User: The target is a PilZ domain-containing protein from Terrihabitans.

Target sequence: MDPADNKRRSPRMRTMKGASVILPGSASAFSCVMRNLSEHGALVELPSTIGIPGAVILQTQDGTLNRHCRVVWRTEVRLGLEFTD

Starting antibody Fv, numbered sequentially along each chain: VH: DVQLQESGPSLVKPSQTLSLTCSVTGDSVGSFAWSWIRKFPGNRLEYMGYVDDDGRSGYNPSLKSRISITRDTSKNQYYLDLNSVTTEDTATYYCANETLAYWGQGTLVTVSA VL: DIVLTQSPATLSVTPGNSVSLSCRASQSIEEQLHWYQQKSHESPRLLIKFANTLMSGIPSRFSGSGSGTDFTLSINSVETEDFGMYFCQQNNQFPPTFGGGTKLEIK

A model of the two together, with the target as the first chain:
Amino acid sequence: MDPADNKRRSPRMRTMKGASVILPGSASAFSCVMRNLSEHGALVELPSTIGIPGAVILQTQDGTLNRHCRVVWRTEVRLGLEFTD
Amino acid sequence: DVQLQESGPSLVKPSQTLSLTCSVTGDSVGSFAWSWIRKFPGNRLEYMGYVDDDGRSGYNPSLKSRISITRDTSKNQYYLDLNSVTTEDTATYYCANETLAYWGQGTLVTVSA
Amino acid sequence: DIVLTQSPATLSVTPGNSVSLSCRASQSIEEQLHWYQQKSHESPRLLIKFANTLMSGIPSRFSGSGSGTDFTLSINSVETEDFGMYFCQQNNQFPPTFGGGTKLEIK
Repeated sequence: MDPADNKRRSPRMRTMKGASVILPGSASAFSCVMRNLSEHGALVELPSTIGIPGAVILQTQDGTLNRHCRVVWRTEVRLGLEFTD
Repeated sequence: DVQLQESGPSLVKPSQTLSLTCSVTGDSVGSFAWSWIRKFPGNRLEYMGYVDDDGRSGYNPSLKSRISITRDTSKNQYYLDLNSVTTEDTATYYCANETLAYWGQGTLVTVSA
Repeated sequence: DIVLTQSPATLSVTPGNSVSLSCRASQSIEEQLHWYQQKSHESPRLLIKFANTLMSGIPSRFSGSGSGTDFTLSINSVETEDFGMYFCQQNNQFPPTFGGGTKLEIK
């Protein structure tokens, strides 16, 4: 089994938490909504994914999550994130 | 194991709508985004669009209003409709998962009078 | 859209020799570059994700390198089953785009 496939089969918890996508090495932060969460990653929605790099930090507004991530797929308004830390 | 299988007509006349079905096993169509890609004669690949886990769709701007991608979660299938086809739409059509890691076998659709 | 330019278009090689295939992006895509193999009458097969991560089940003679705009797929000691088309693909900006491909053929 491909390790990436195993991670995507982990249980996903639906959520609607406010969050920020933070660009490493800059002060830039983008508001998003975290739509689901698993042991290995998260799905977030933004107004636009243009300019969002492949490595980001995801922070929830309630302070419960602060993770380094890799973008594993994207649409115009959604990012599939894999935790890397 | 995720498996995808395309089905539909292999011959479509110009000005008609090309309609294809992707049947998915080993995963839920309602849980992820699912994609259509095509490969033209001469080996050019073009990403066409997706339908996501909320049932919303997004498309390559190159296809604008000609394309519709929809799903039926009860059948675990998703669909491609491409309107007003011309011979330039002759291609092998693939369905694939959101990361483009799993692809169907592909189906050749010829647009010819 | 981000344009990926692959070179050479065709690469003729004798089995046992090593080759490198080039993919260049029109703007930085960091490491968001993936490599596919497509043999005749088959669907694309993902070989390498994120520039350098080999997919499970892919022989270790395949490797990838690069970041930013310049990427290389290397095949150490080409085997007869390696002949076919190779495509790069980016996911740094929607829509995903593919390179024009390199045909690897027997010399």

Advisor: The structures and binding effects discussed here come from computation and are not experimental measurements.

User: What does heavy-chain F32D/R56N with light-chain E30S do?

Advisor: Predicted binding is weaker. In CDR-H1, D32 replaces a ring's contact with target R12 by salt bridges to R9 and R12. However, N56 loses the salt bridge to target E45, and S30 lets go of target P53 and G54. Those losses may outweigh the gain.

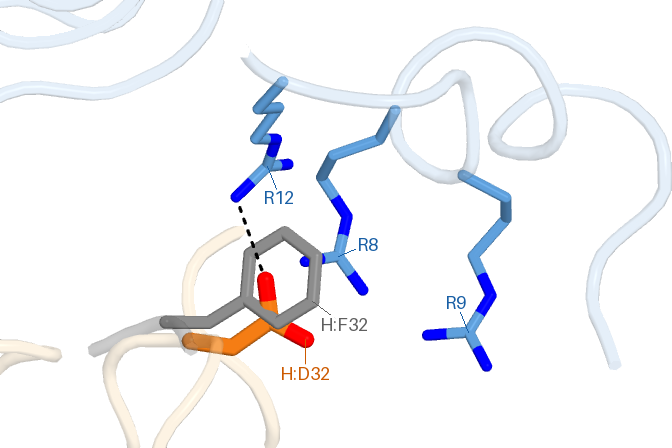
Heavy-chain F32D beside target R8, R9 and R12, with the old side chain gray, the new one orange and target residues blue. Here and below, any dashes link polar atoms that lie close in one sampled model; a bond that most other predictions lack is treated as absent in the text.

User: And heavy-chain F32Y alone?

Advisor: It ranks about level with the baseline, still the starting design. Tyrosine rests against target R12 as phenylalanine does, so its hydroxyl seems to add little.

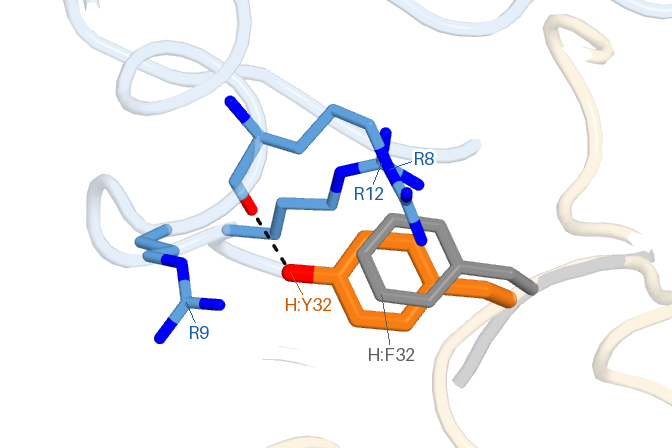
Heavy-chain F32Y with target R8, R9 and R12.

User: What about heavy-chain D54E in CDR-H2?

Advisor: Predicted binding is essentially unchanged. The longer acid keeps the salt bridges to target R35 and R78 and also reaches R14. Either length appears to suit this basic patch.

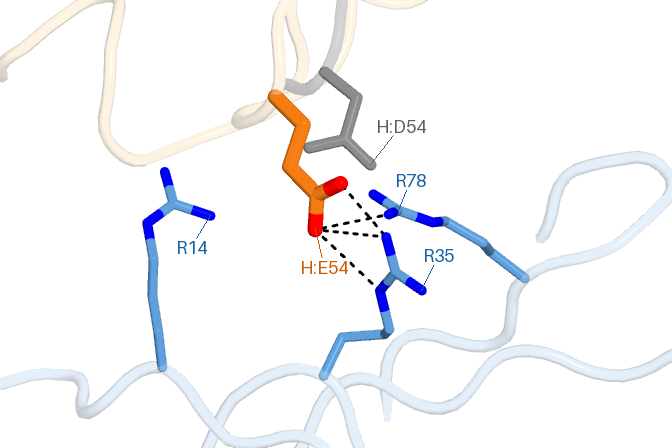
Heavy-chain D54E with target R14, R35 and R78.

User: How does heavy-chain F32Q fare?

Advisor: It matches the baseline in silico. Glutamine gives up the contact with target R12 and finds no lasting replacement, suggesting that the ring contributes little here.

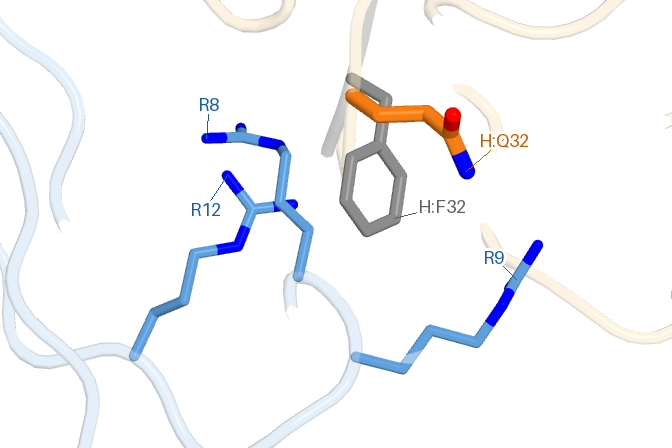
Heavy-chain F32Q near target R8, R9 and R12.

User: And heavy-chain F32I?

Advisor: The mutant ranks about the same. Isoleucine is hydrophobic like phenylalanine but lacks its flat face, and only grazes target R9 and R12.

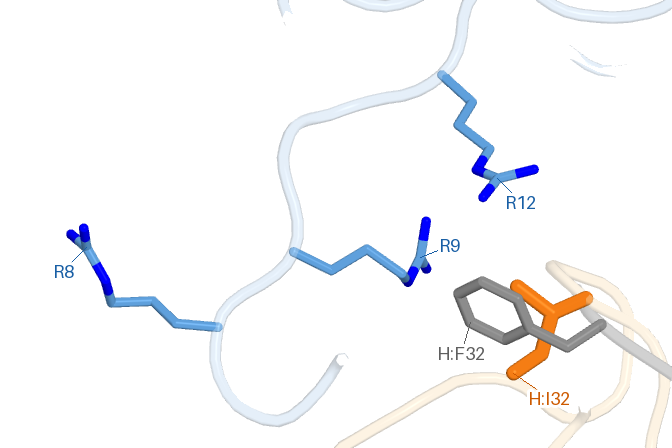
Heavy-chain F32I near target R8, R9 and R12.

User: What happens with heavy-chain F32G plus light-chain M55E/N92S?

Advisor: Predicted binding holds steady. G32 loses touch with target R12, and E55 puts a like charge beside target D2, which methionine leans against. In CDR-L3, S92 preserves the hydrogen bond to target R74, which uses the binder's backbone.

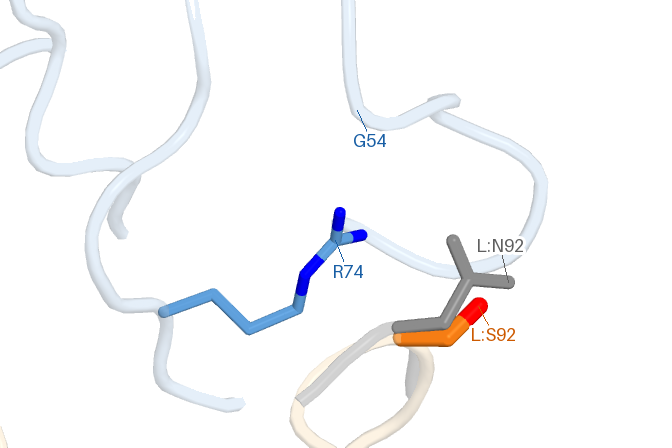
Light-chain N92S with target G54 and R74.

User: What does reversing a charge with heavy-chain R56E do?

Advisor: It is predicted to diminish binding. Arginine sits close to target R35 and R78 but pairs with E45, whereas glutamate finds no stable partner. Heavy-chain Y50 also loses its hydrogen bond to target E76. The E45 pairing may be worth more than relief from the neighboring positive charges.

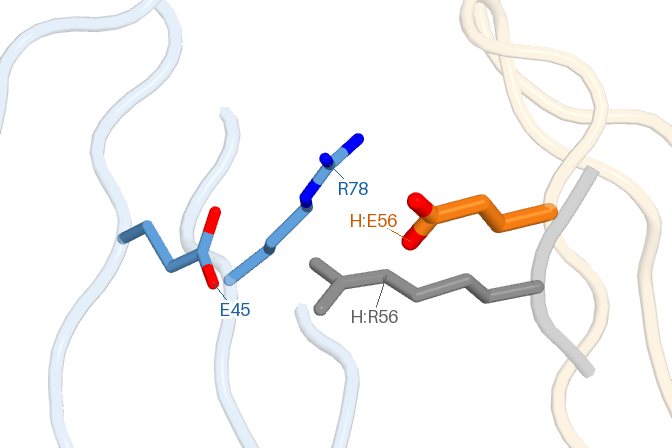
Heavy-chain R56E with target E45 and R78.

User: How about heavy-chain T99W/Y102N with light-chain M55E?

Advisor: This mutant ranks far worse. In CDR-H3, threonine touches target W73, while tryptophan spreads across P3, A4, V72 and W73. N102 hydrogen-bonds to target N6 in place of D5, and E55 drops the contact with target D2. The binder repositions, separating heavy-chain A33 from target W73. Tryptophan's bulk could be responsible, but that edit is not isolated.

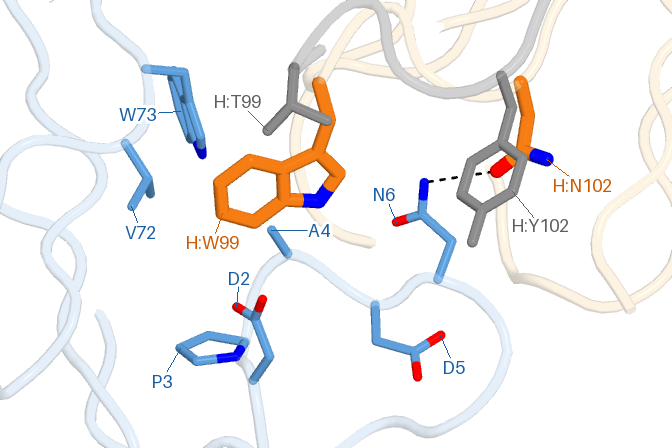
Heavy-chain T99W/Y102N with target D2 through N6, V72 and W73.

User: What about heavy-chain A33E?

Advisor: The ranking hardly moves. Glutamate stays against target W73 and adds a salt bridge to R78. Meanwhile, heavy-chain E98 and Y102 release target R8 and D5, perhaps cancelling the gain.

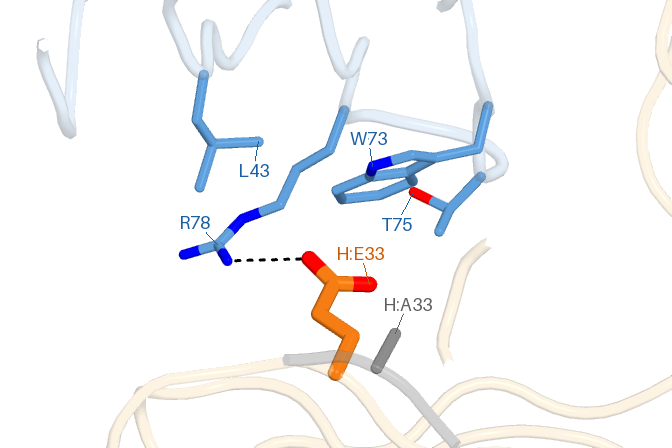
Heavy-chain A33E with target L43, W73, T75 and R78.

User: And light-chain N91E?

Advisor: It performs like the baseline in silico. Glutamate retains the backbone's hydrogen bond to target R74, adds a side-chain bond to that residue's backbone, and meets W73. Extra contacts bring no net benefit here, possibly because burying a charge is costly.

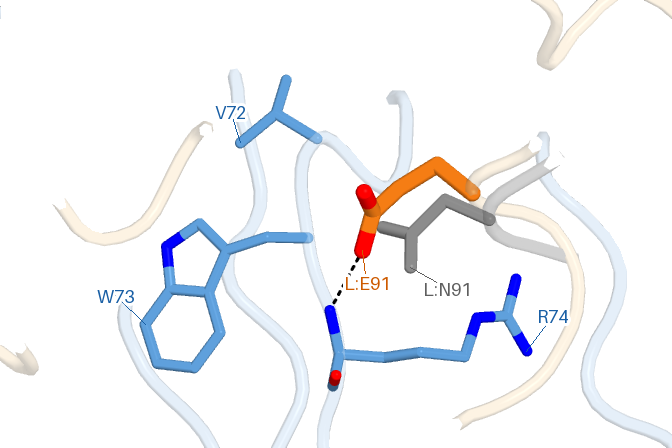
Light-chain N91E with target V72, W73 and R74.

User: What comes of heavy-chain E98D with light-chain N91M/F94E?

Advisor: The mutant is predicted to bind more weakly, in an altered orientation. D98 exchanges a salt bridge with target R8 for a hydrogen bond to W73. M91 lies against target V72 and W73 and still bonds to R74. Where F94 covers target T75 and E76, glutamate touches only T75. An acid may be unwelcome near E76, though any of the edits could contribute.

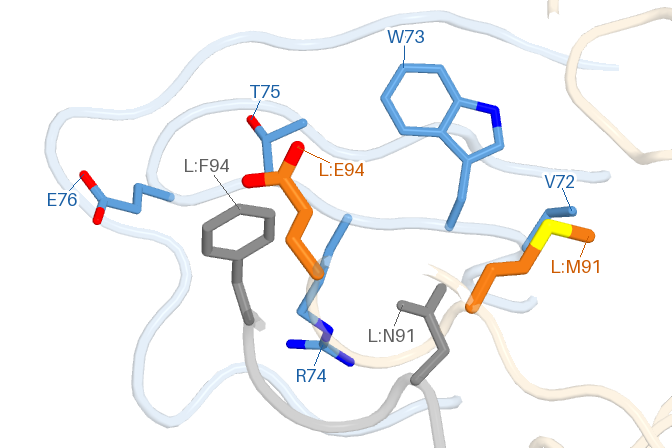
Light-chain N91M/F94E with target V72 through E76.

User: And heavy-chain F32E with light-chain F50Y/F94Y?

Advisor: It underperforms in silico. E32 swaps contact with target R12 for a salt bridge to R9. Both tyrosines keep their predecessors' contacts, Y50 with target R70 and V72, and Y94 with target T75 and E76. Y50 even hydrogen-bonds to the target's V71 backbone. These contacts do not explain the decline.

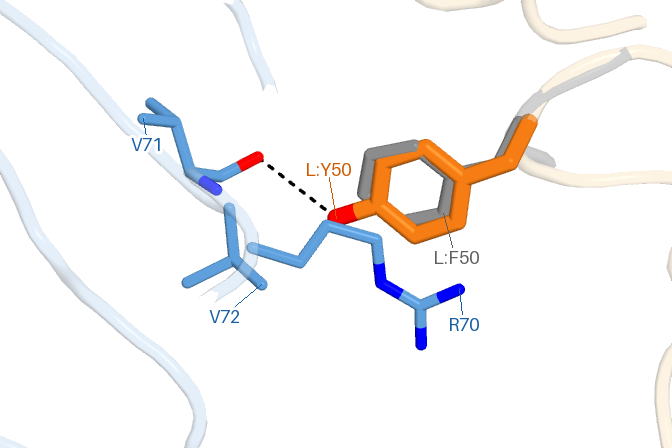
Light-chain F50Y with target R70, V71 and V72.

User: What does light-chain E31K do?

Advisor: Predicted binding stays much the same. This CDR-L1 glutamate only brushes target G54 and R70, and lysine makes no lasting contact, so the position looks peripheral.

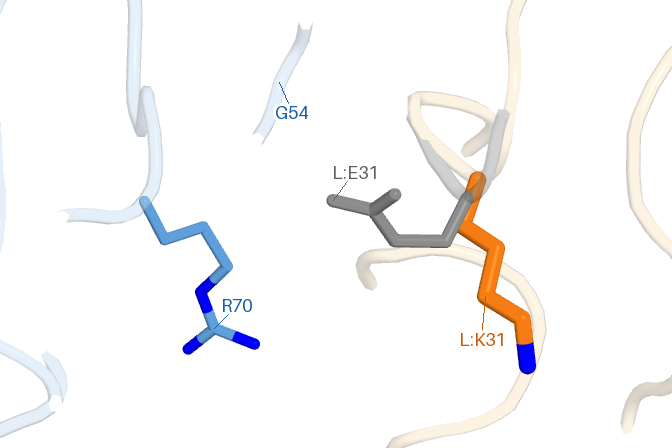
Light-chain E31K near target G54 and R70.

User: How does light-chain F94S fare?

Advisor: It ranks worse. Serine still touches target T75 and E76 but offers much less surface, and heavy-chain Y50 loses its hydrogen bond to E76. The phenyl ring probably both covers this target loop and supports the neighboring interaction.

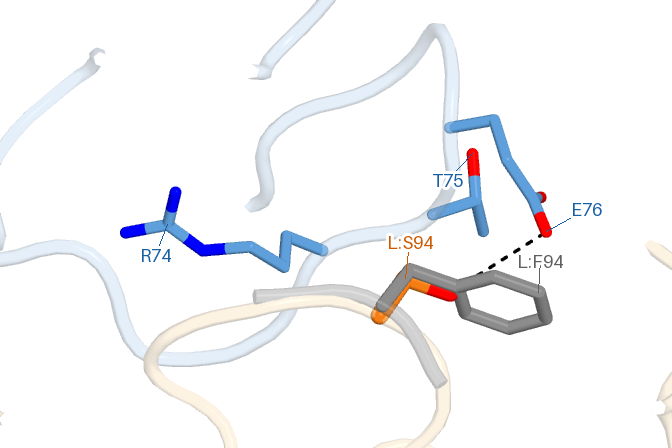
Light-chain F94S with target R74, T75 and E76.

User: What about heavy-chain E98P?

Advisor: It is predicted to boost binding and becomes the baseline. Proline forfeits the salt bridge to target R8 but stays against W73. The binder settles differently: heavy-chain F32 now reaches target L43 and W73, and heavy-chain D27 pairs with target R12. Proline may stiffen CDR-H3 and give the indole a better nonpolar neighbor.

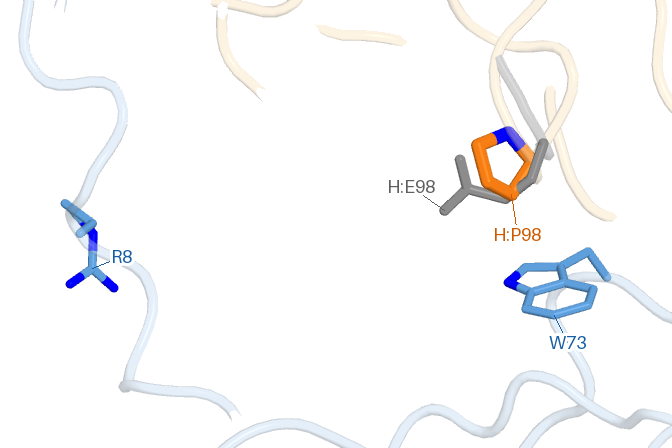
Heavy-chain E98P with target R8 and W73.

User: On that baseline, what does light-chain N92R do?

Advisor: Predicted binding is stronger, and the edit carries forward. The backbone bond to target R74 persists, while the long side chain reaches the backbone of target I52. That new hydrogen bond apparently outweighs having a positive charge near R74.

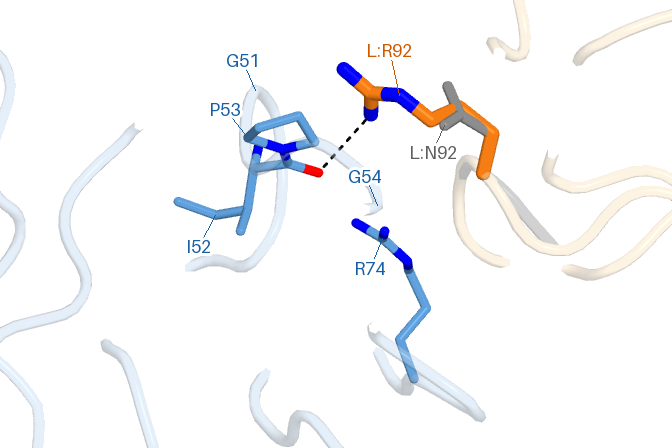
Light-chain N92R with target G51 through G54 and R74.

User: And heavy-chain A101V with light-chain F50W/R92S?

Advisor: This underperforms the baseline in silico. S92 surrenders the bond to target I52. W50 keeps target R70 but trades V72 for G54, and light-chain Q32 switches its hydrogen bond from target V71 to R74. V101 loses alanine's faint contact with target A4. Removing the arginine plausibly hurts, but its share is uncertain.

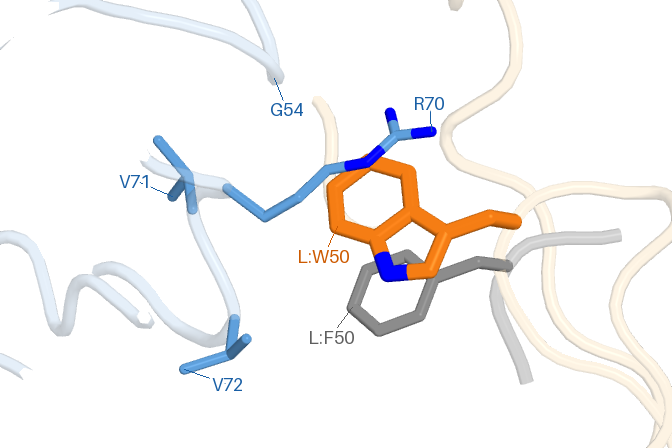
Light-chain F50W with target G54, R70, V71 and V72.

User: What about heavy-chain S31F/F32E with light-chain M55R?

Advisor: The mutant is predicted to bind more tightly and becomes the baseline. Where serine only skims target R12, F31 lies against R12 and R14, and its backbone bonds to target N36. E32 gives up phenylalanine's contact with target L43 but forms salt bridges to R9 and R12 and a hydrogen bond to W73. Heavy-chain G30 gains a backbone bond to target R14. Light-chain position 55 has no persistent contact before or after. The contacts point to CDR-H1, although no edit is isolated.

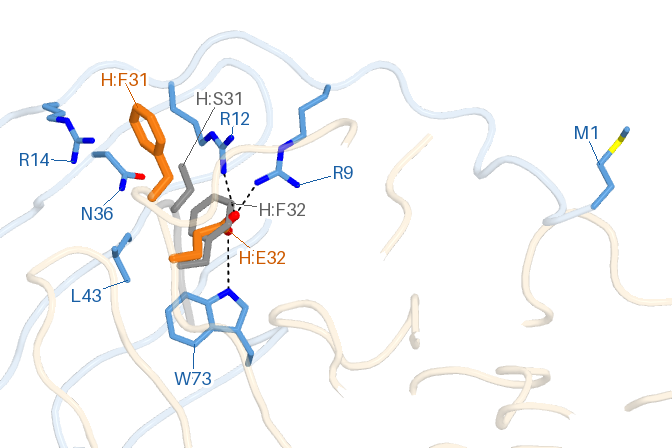
Heavy-chain S31F/F32E with target M1, R9, R12, R14, N36, L43 and W73.

User: Which design is best overall?

Advisor: That last mutant, carrying heavy-chain S31F/F32E/E98P and light-chain M55R/N92R. It ranks far better than the start, and its interface is predicted with confidence.

Final sequence: VH: DVQLQESGPSLVKPSQTLSLTCSVTGDSVGFEAWSWIRKFPGNRLEYMGYVDDDGRSGYNPSLKSRISITRDTSKNQYYLDLNSVTTEDTATYYCANPTLAYWGQGTLVTVSA VL: DIVLTQSPATLSVTPGNSVSLSCRASQSIEEQLHWYQQKSHESPRLLIKFANTLRSGIPSRFSGSGSGTDFTLSINSVETEDFGMYFCQQNRQFPPTFGGGTKLEIK

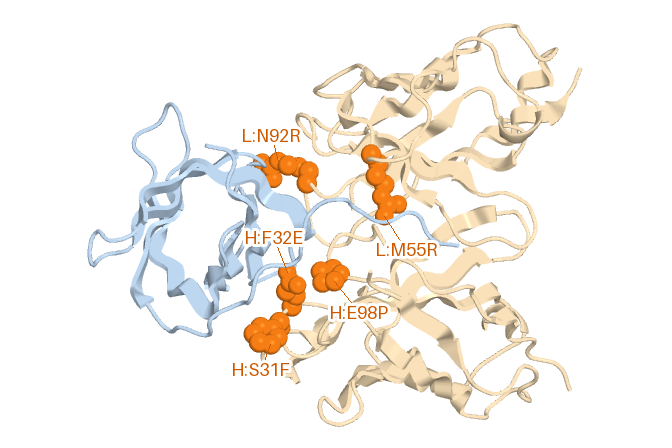
The final complex, with the target pale blue, the binder pale orange and side chains that differ from the start as orange spheres.

User: What does this target want from a binder?

Advisor: The predictions favor close nonpolar contact around target W73, with acids facing the nearby arginines. Heavy-chain A33 and P98 sit against W73. Heavy-chain D52, D53 and D54 engage the target's R35/R78 patch, while heavy-chain D27 and E32 pair with target R9 and R12, alongside the aromatic heavy-chain F31. Adding salt bridges is not enough by itself, and E32 helps, if at all, only in the final combination.

On the light chain, the favored design has phenylalanine at 50 against target R70 and V72, and at 94 over target T75 and E76. The backbone of light-chain 91 and 92 holds target R74, and arginine at 92 reaches target I52.

The predictions argue against shrinking light-chain F94 to serine or making heavy-chain R56 acidic, although the latter's pairing with target E45 is absent from the final model. Tryptophan at heavy-chain 99 or light-chain 50 also warrants caution, on evidence from combined edits only.